Q: How does a nanobody grip a site where greasy helical side chains lie beside charged groups and exposed backbone? That is the problem posed by the quinol monooxygenase YgiN from Actinomycetes.

The target sequence is: MLTPGPNGPVRPMTRAAESGTEVWAVARLKPHEGKLEEFKRAAAKCREATRTRDTGTLRYEIHLSADESECVFIEGYRDVDALLEHNANIGALLPAMLSTGSVSAELFGHFSDEFKTRWQGDPVQFFAPLEAARSSAGA

The starting nanobody is: QVQLVESGGGLVQAEGSLRLSCLVSGDIENYFSIGWYRQAPGKQREFVARILFDVITSYADSVRGRFTISKDNSKKTLYLQMGSLQPEDTAVYYCRLDNLRSYWGQGTQVTVSS

Structure prediction before any mutation:
């Protein structure tokens, strides 16, 4: 539940969130011919559900290319469980949106091999953070 | 606690066909990903086919064009139609459901003889 007010939104509940637990995604959808308006309606429902149901989503933005031939989702989550919560919260809405176009995604962060098995065969790529050489880090 | 029971495995000749079933004890609409994996002796479990978010079907390259995943929500059953079977398709086949957690069946043996 969102509680905007004089103090603004509360940070995610845990203050003990570990460095490196955040995960991010960039998803791309190319609408099929004639499906852009259907996509926009479905996307609006997903955005509303995200705003009202998610508890660990840090960012959920939907952008269109200038010619509207491609839609880009920029997504940020406190951790992998928050990402899975998001998928569960919008799961019933996703068929309507995903049927409007071809989709692919890039996921960023630290993911277990078990998590990655959920996406084998789908157009999903995983990227781990670029680690600085230890000689340049302060630790 | 959801239970998954695979059936339909067995011995089949090369170029033959089999249809695997996975009976689910609950509504399969409650899961955003439903699919099939397989494991041959001495190898890692590998992806075979998936229905994601009810509309995206995906296949491993090794089975594309030969296998078809489908489901019947009213029968609470996930299917894998396997055609043009080859000896390298020999494996234990597992169904899998995903929502916040992942659930696996116990597997059904498929053996393809030359």
């Amino acid at each position: 539940m969102l509680t905007p007010g004089p103090n603004g939104p509360v940070r995610p509940m845990t203050r003990a969130a570990e460095s490196g637990t955040e995960v991010w995604a960039v998803a791309r959808l190319k609408p099929h011919e004639g499906k852009l308006e259907e996509f926009k309606r479905a996307a609006a429902k997903c955005r509303e559900a995200t705003r009202t149901r998610d508890t660990g989503t840090l960012r959920y933005e939907i952008h269109l290319s200038a010619d509207e031939s491609e839609c880009v989702f920029i997504e940020g989550y406190r951790d992998v469980d928050a990402l899975l919560e998001h998928n569960a919260n919008i799961g019933a809405l996703l068929p309507a949106m995903l049927s409007t176009g071809s989709v692919s995604a890039e996921l960023f962060g630290h993911f277990s091999d078990e998590f990655k098995t959920r996406w084998q065969g789908d157009p999903v790529q995983f990227f781990a953070p670029l680690e600085a050489a230890r000689s340049s880090a302060g630790a | 606690q959801v239970q998954l029971v695979e059936s339909g495995g067995g011995l089949v000749q090369a170029e033959g066909s089999l249809r695997l079933s996975c009976l689910v004890s609950g509504d399969i609409e409650n899961y955003f990903s439903i699919g099939w994996y397989r494991q041959a002796p001495g190898k890692q479990r590998e992806f075979v086919a998936r229905i994601l978010f009810d509309v995206i079907t995906s296949y491993a390259d090794s089975v594309r064009g030969r296998f078809t995943i489908s489901k019947d929500n009213s029968k609470k059953t996930l299917y894998l139609q396997m055609g043009s079977l080859q000896p390298e398709d020999t494996a234990v086949y597992y169904c899998r459901l995903d929502n916040l957690r992942s659930y696996w069946g116990q597997g059904t043996q498929v053996t393809v003889s030359s």

A: It has to cover the nonpolar surface while giving partners to the polar groups it takes out of water. All the structures and outcomes here are computed, and none has been confirmed by experiment. Numbering runs sequentially along each chain and follows no antibody scheme.

Q: What does R50Y, in the binder's CDR2, do?

A: The mutant ranks far worse than its parent, the starting design. Binder R50 hydrogen-bonds to the target backbone at T117, R118 and Q120, lies against W119 and forms a salt bridge with D122. Tyrosine has no positive charge and only a hydroxyl to donate, so it probably cannot sustain that network. The mutant has no reliable modelled position, and R50 stays.

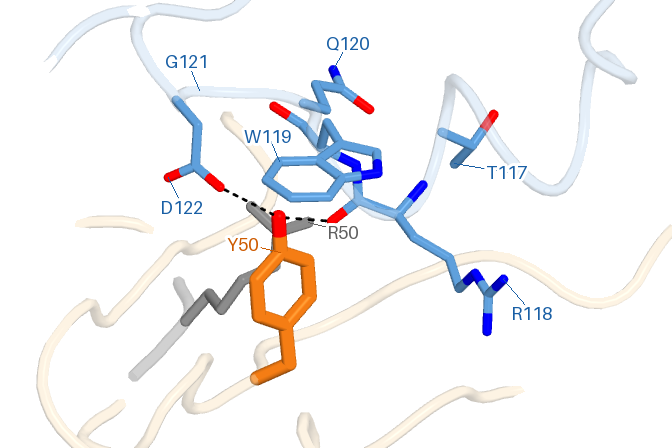
R50Y beside target T117 through D122, with the old side chain in gray, the new one in orange and target residues in blue. These views use one predicted model apiece and draw its polar contacts as dashes; some don't hold up in repeat predictions, and the text doesn't count them.

Q: What about R96Y, in CDR3?

A: It ranks about the same. Binder R96 makes a salt bridge with target E114 and a hydrogen bond with T117, but sits near the like charge of R118. Tyrosine only grazes R118, and the backbone hydrogen bond from binder N99 to that residue disappears. Relief from repulsion may offset the lost bonds. The parent is kept.

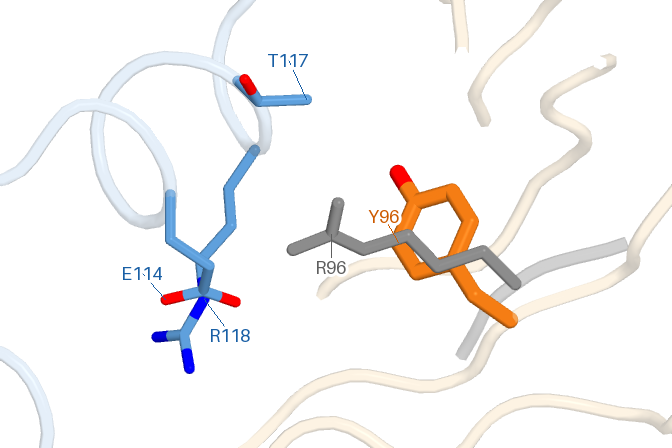
R96Y with target E114, T117 and R118.

Q: Back in CDR2, how does R50L fare?

A: It is predicted to bind far worse, with no trustworthy placement on the target. Leucine is short and nonpolar, so it can replace neither arginine's bonds to the target backbone nor its pairing with target D122. The mutation is dropped.

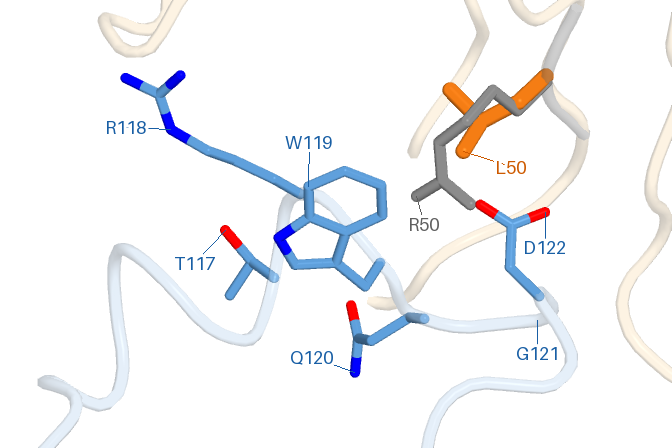
R50L laid onto the parent's pose, with target T117 through D122.

Q: And D54Y, in the same loop?

A: This one ranks lower. Binder D54 only brushes target P95, and the mutant's placement is uncertain, so the contacts do not explain the result. Aspartate might support the loop's turn, or the ring might be too bulky. D54 remains.

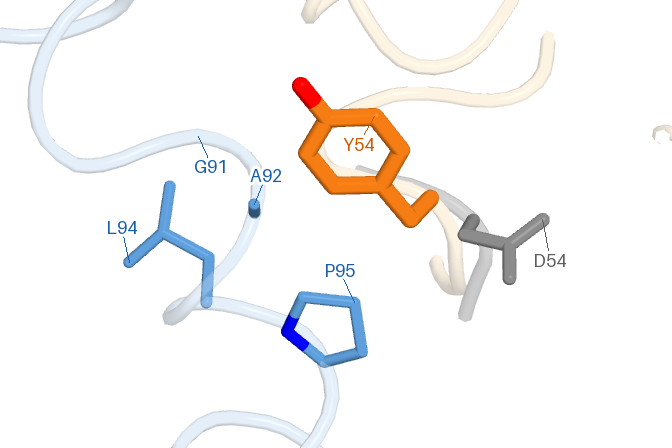
D54Y near target G91, A92, L94 and P95.

Q: What happens with R50W?

A: It ranks far lower and is discarded. Tryptophan offers a broad ring and a hydrogen-bond donor, yet no dependable complex emerges. With tyrosine and leucine faring similarly, the likely requirement is arginine's charged, forked tip, which can engage target D122 and the nearby backbone together.

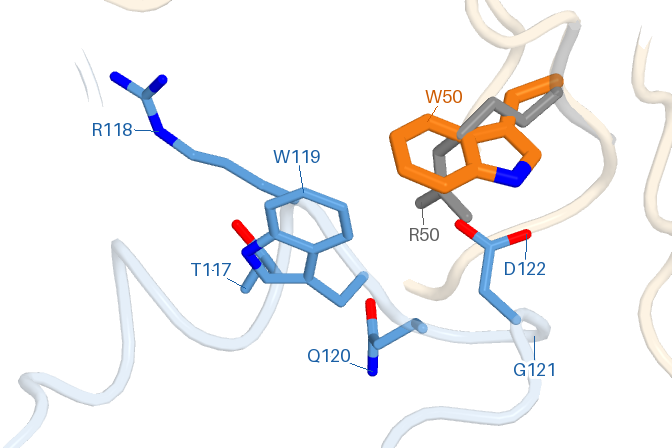
R50W superimposed on the parent's pose, with target T117 through D122.

Q: How about S102Q, in CDR3?

A: The mutation is predicted to diminish binding. Binder S102 hydrogen-bonds to target R118. Glutamine can make such bonds too, but its extra length may fit poorly here, which is only a guess because the mutant has no clear docking arrangement. The parent keeps serine.

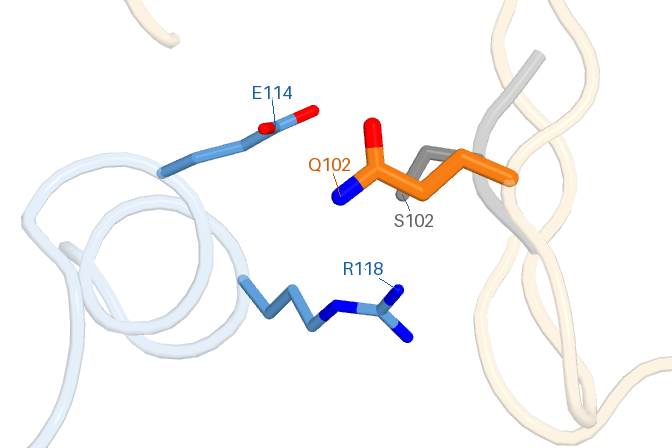
S102Q with target E114 and R118.

Q: What does L100Q do, also in CDR3?

A: It ranks better. Binder L100 rests against target L84, while glutamine keeps that contact and extends to E85. Its methylene groups can lie on the leucine, and its amide plausibly makes a better neighbour for the glutamate. This mutant becomes the parent.

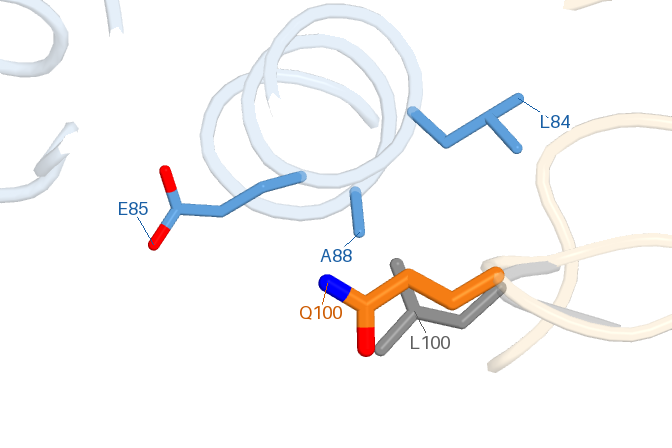
L100Q with target L84, E85 and A88.

Q: From that parent, what about V55L in CDR2?

A: The mutant is predicted to bind worse. Binder V55 sits against target P95 and L98, whereas leucine touches L98 and S99. Binder F53 gains contact with target W119, but binder I56 loses target L98. The longer side chain seems to disturb the loop's fit along the helix, so valine stays.

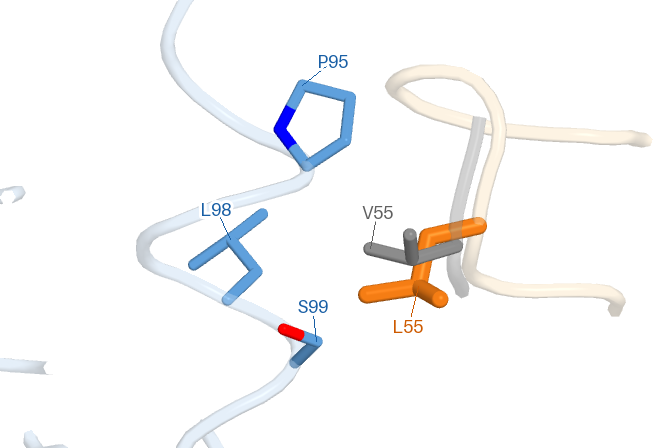
V55L with target P95, L98 and S99.

Q: And S58I, further along CDR2?

A: That ranks far worse. The hydroxyl of binder S58 hydrogen-bonds to target D122, the aspartate that also pairs with binder R50. Isoleucine would remove the donor and put nonpolar bulk beside a charge, a likely cause, though the mutant cannot be placed with confidence. S58 is retained.

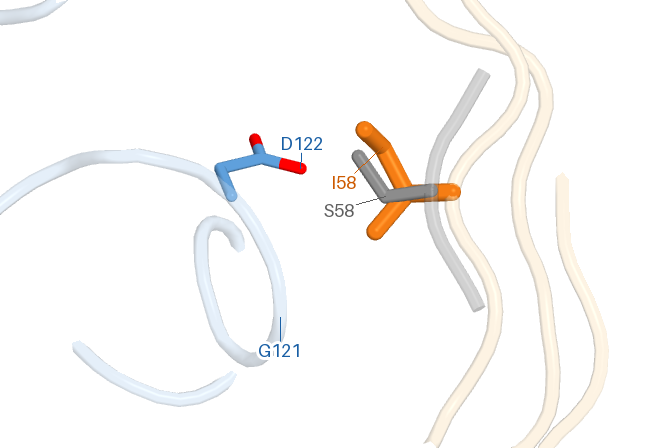
S58I with target G121 and D122.

Q: What is the effect of N99D, in CDR3?

A: It ranks lower than the parent. Either residue at binder position 99 hydrogen-bonds through its backbone to target R118, and binder F53 gains contact with target W119, so the contacts offer no explanation. The added charge may be unfavourable for the loop. N99 stays.

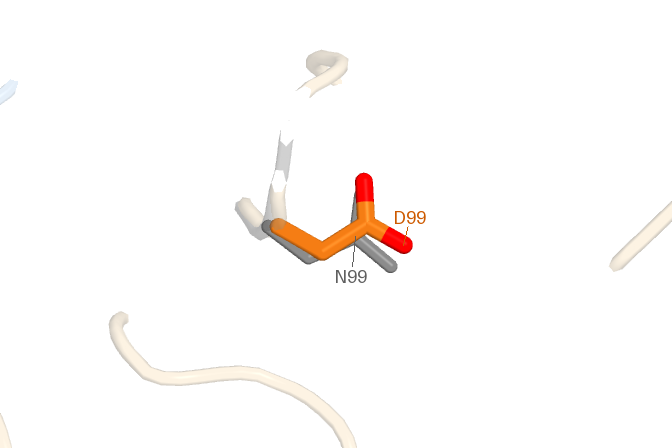
N99D, with no target residue close enough to be drawn.

Q: Suppose I56Q in CDR2 and D98N in CDR3 come together?

A: The pair is predicted to diminish binding sharply. In the parent, binder I56 nestles against target L98 and V103, and binder D98 both touches target R118 and forms a salt bridge with it. One mutation makes a greasy contact polar and the other removes a charge. Either could be responsible, and there is no credible mutant structure to consult. Neither is carried forward.

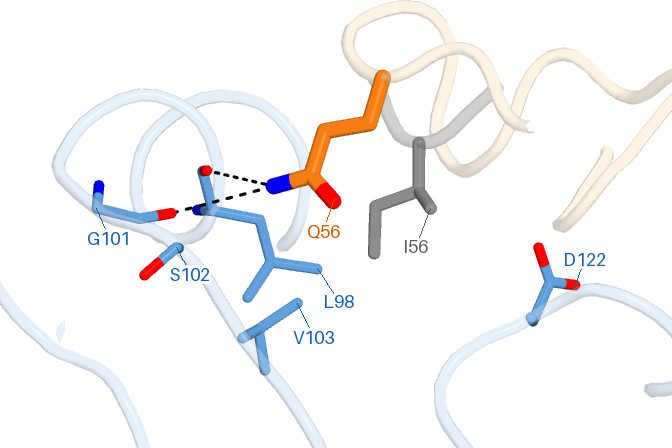
I56Q with target L98, G101, S102, V103 and D122.

Q: What about D98Y alone?

A: It ranks far lower, and its position on the target is unresolved. Tyrosine cannot reproduce the salt bridge to target R118, and its ring may crowd the space, so lost charge and added bulk are both plausible causes. The parent keeps D98.

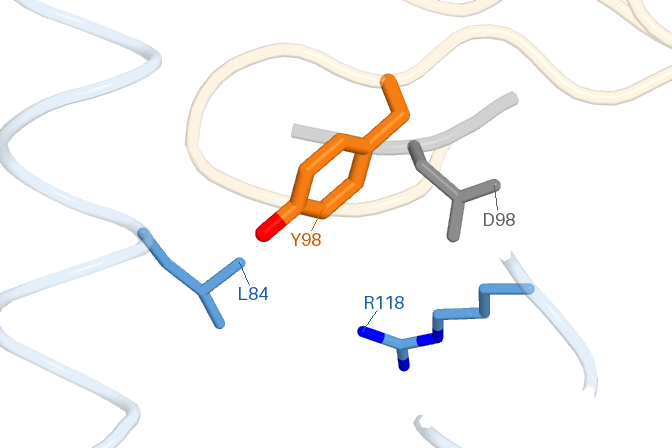
D98Y with target L84 and R118.

Q: Turning to CDR1, how does F32L do?

A: It is predicted to boost binding. Leucine touches target N87, as phenylalanine does, and the differences lie elsewhere. Binder F53 trades target N87 for W119, and binder Q100 gains target A88. Meanwhile binder I56 leaves target L98, and binder S102 loses its hydrogen bond to target R118.

The smaller side chain may let the loops settle more comfortably. The W119 contact is unlikely to be the whole reason, since it also appears with V55L and N99D. F32L joins L100Q in the parent.

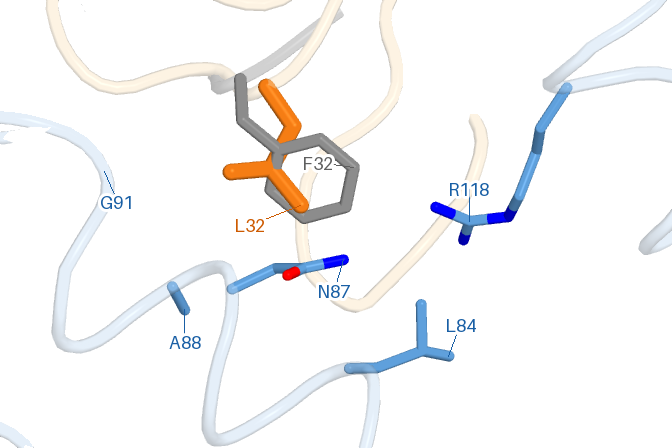
F32L with target L84, N87, A88, G91 and R118.

Q: What about Y31F in CDR1 together with F53Y in CDR2?

A: The double mutant ranks higher. Binder position 31 makes no persistent target contact with either ring, and Y53 lies on target L94, L98 and W119 just as F53 does. Binder L32 gains target G91, while binder S58 loses a contact with target G121. Removing one hydroxyl and adding another may subtly adjust the fit, but neither mutation can be credited alone. Both pass into the parent.

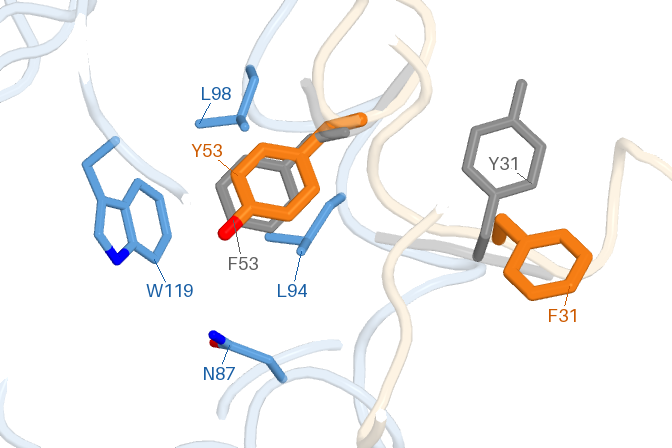
F53Y and Y31F with target N87, L94, L98 and W119.

Q: And T57I, in CDR2?

A: The ranking is essentially unchanged. Neither threonine nor isoleucine keeps steady contact with the target here, which fits a side chain that contributes little to the interface. The mutation is not adopted.

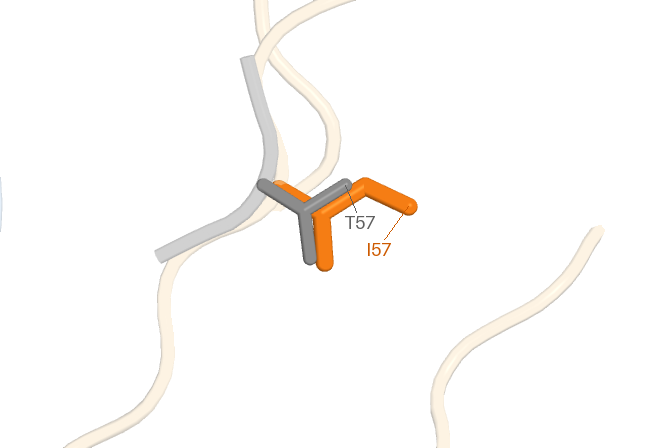
T57I, with no target residue near enough to be shown.

Q: What does N99G do in CDR3?

A: It ranks worse. Glycine preserves the backbone hydrogen bond to target R118, but binder Q100 loses its own backbone bond to that residue, and binder L32 loses target G91. Glycine may loosen the loop. Since aspartate also ranks lower here, asparagine's neutral amide may help to shape CDR3, and it stays.

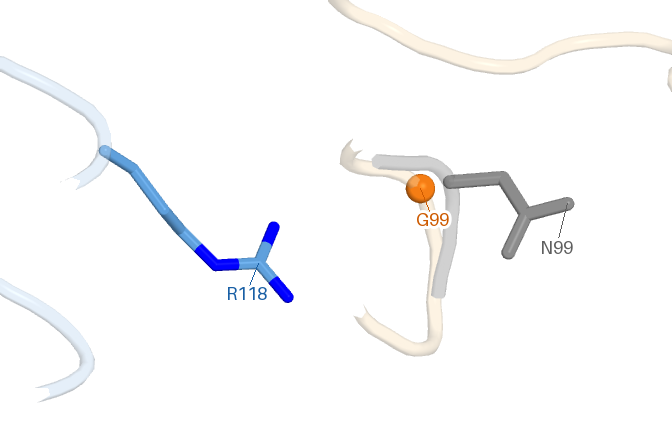
N99G with target R118.

Q: Which design comes out best overall?

A: The one carrying Y31F, F32L, F53Y and L100Q. It ranks far better than the start, and its interface is predicted with confidence.

Its sequence is: QVQLVESGGGLVQAEGSLRLSCLVSGDIENFLSIGWYRQAPGKQREFVARILYDVITSYADSVRGRFTISKDNSKKTLYLQMGSLQPEDTAVYYCRLDNQRSYWGQGTQVTVSS

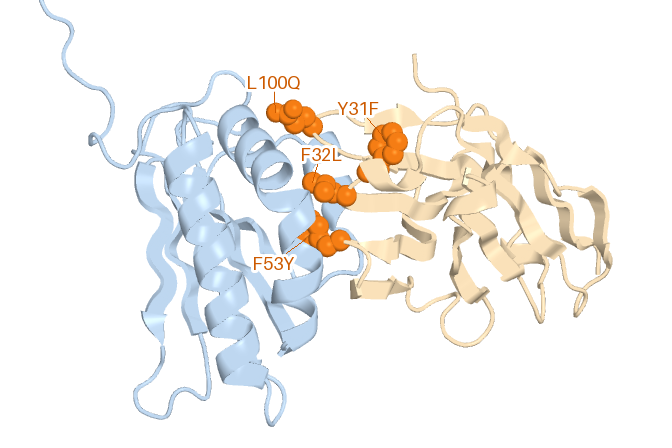
The whole final complex, with the target in pale blue, the binder in pale orange and the side chains that differ from the start as orange spheres.

Q: So what does this target want from a binder?

A: The predictions favor a polar anchor on the target stretch from T117 to D122. Binder R50 engages its backbone and D122, and the small hydroxyl side chain of S58 also bonds to D122. From the binder's framework, Y37 bonds to the backbone of target T117, and F47 covers target Q120 and G121, though neither is varied here.

Next to that anchor, they favor well-fitted nonpolar surface: binder L52 on target W119, an aromatic ring at binder 53 over target L94, L98 and W119, and a compact valine at binder 55 against target P95 and L98. Leucine is preferred to phenylalanine at binder 32, and glutamine to leucine at binder 100, where the target mixes greasy and acidic groups. Around target R118 they favor binder D98 and N99, although D98 touches it without a salt bridge in the final model.

The changes to avoid, on these predictions, are aromatic or aliphatic replacements for binder R50, bulkier residues at 54, 55, 58, 98 or 102, and aspartate or glycine at 99.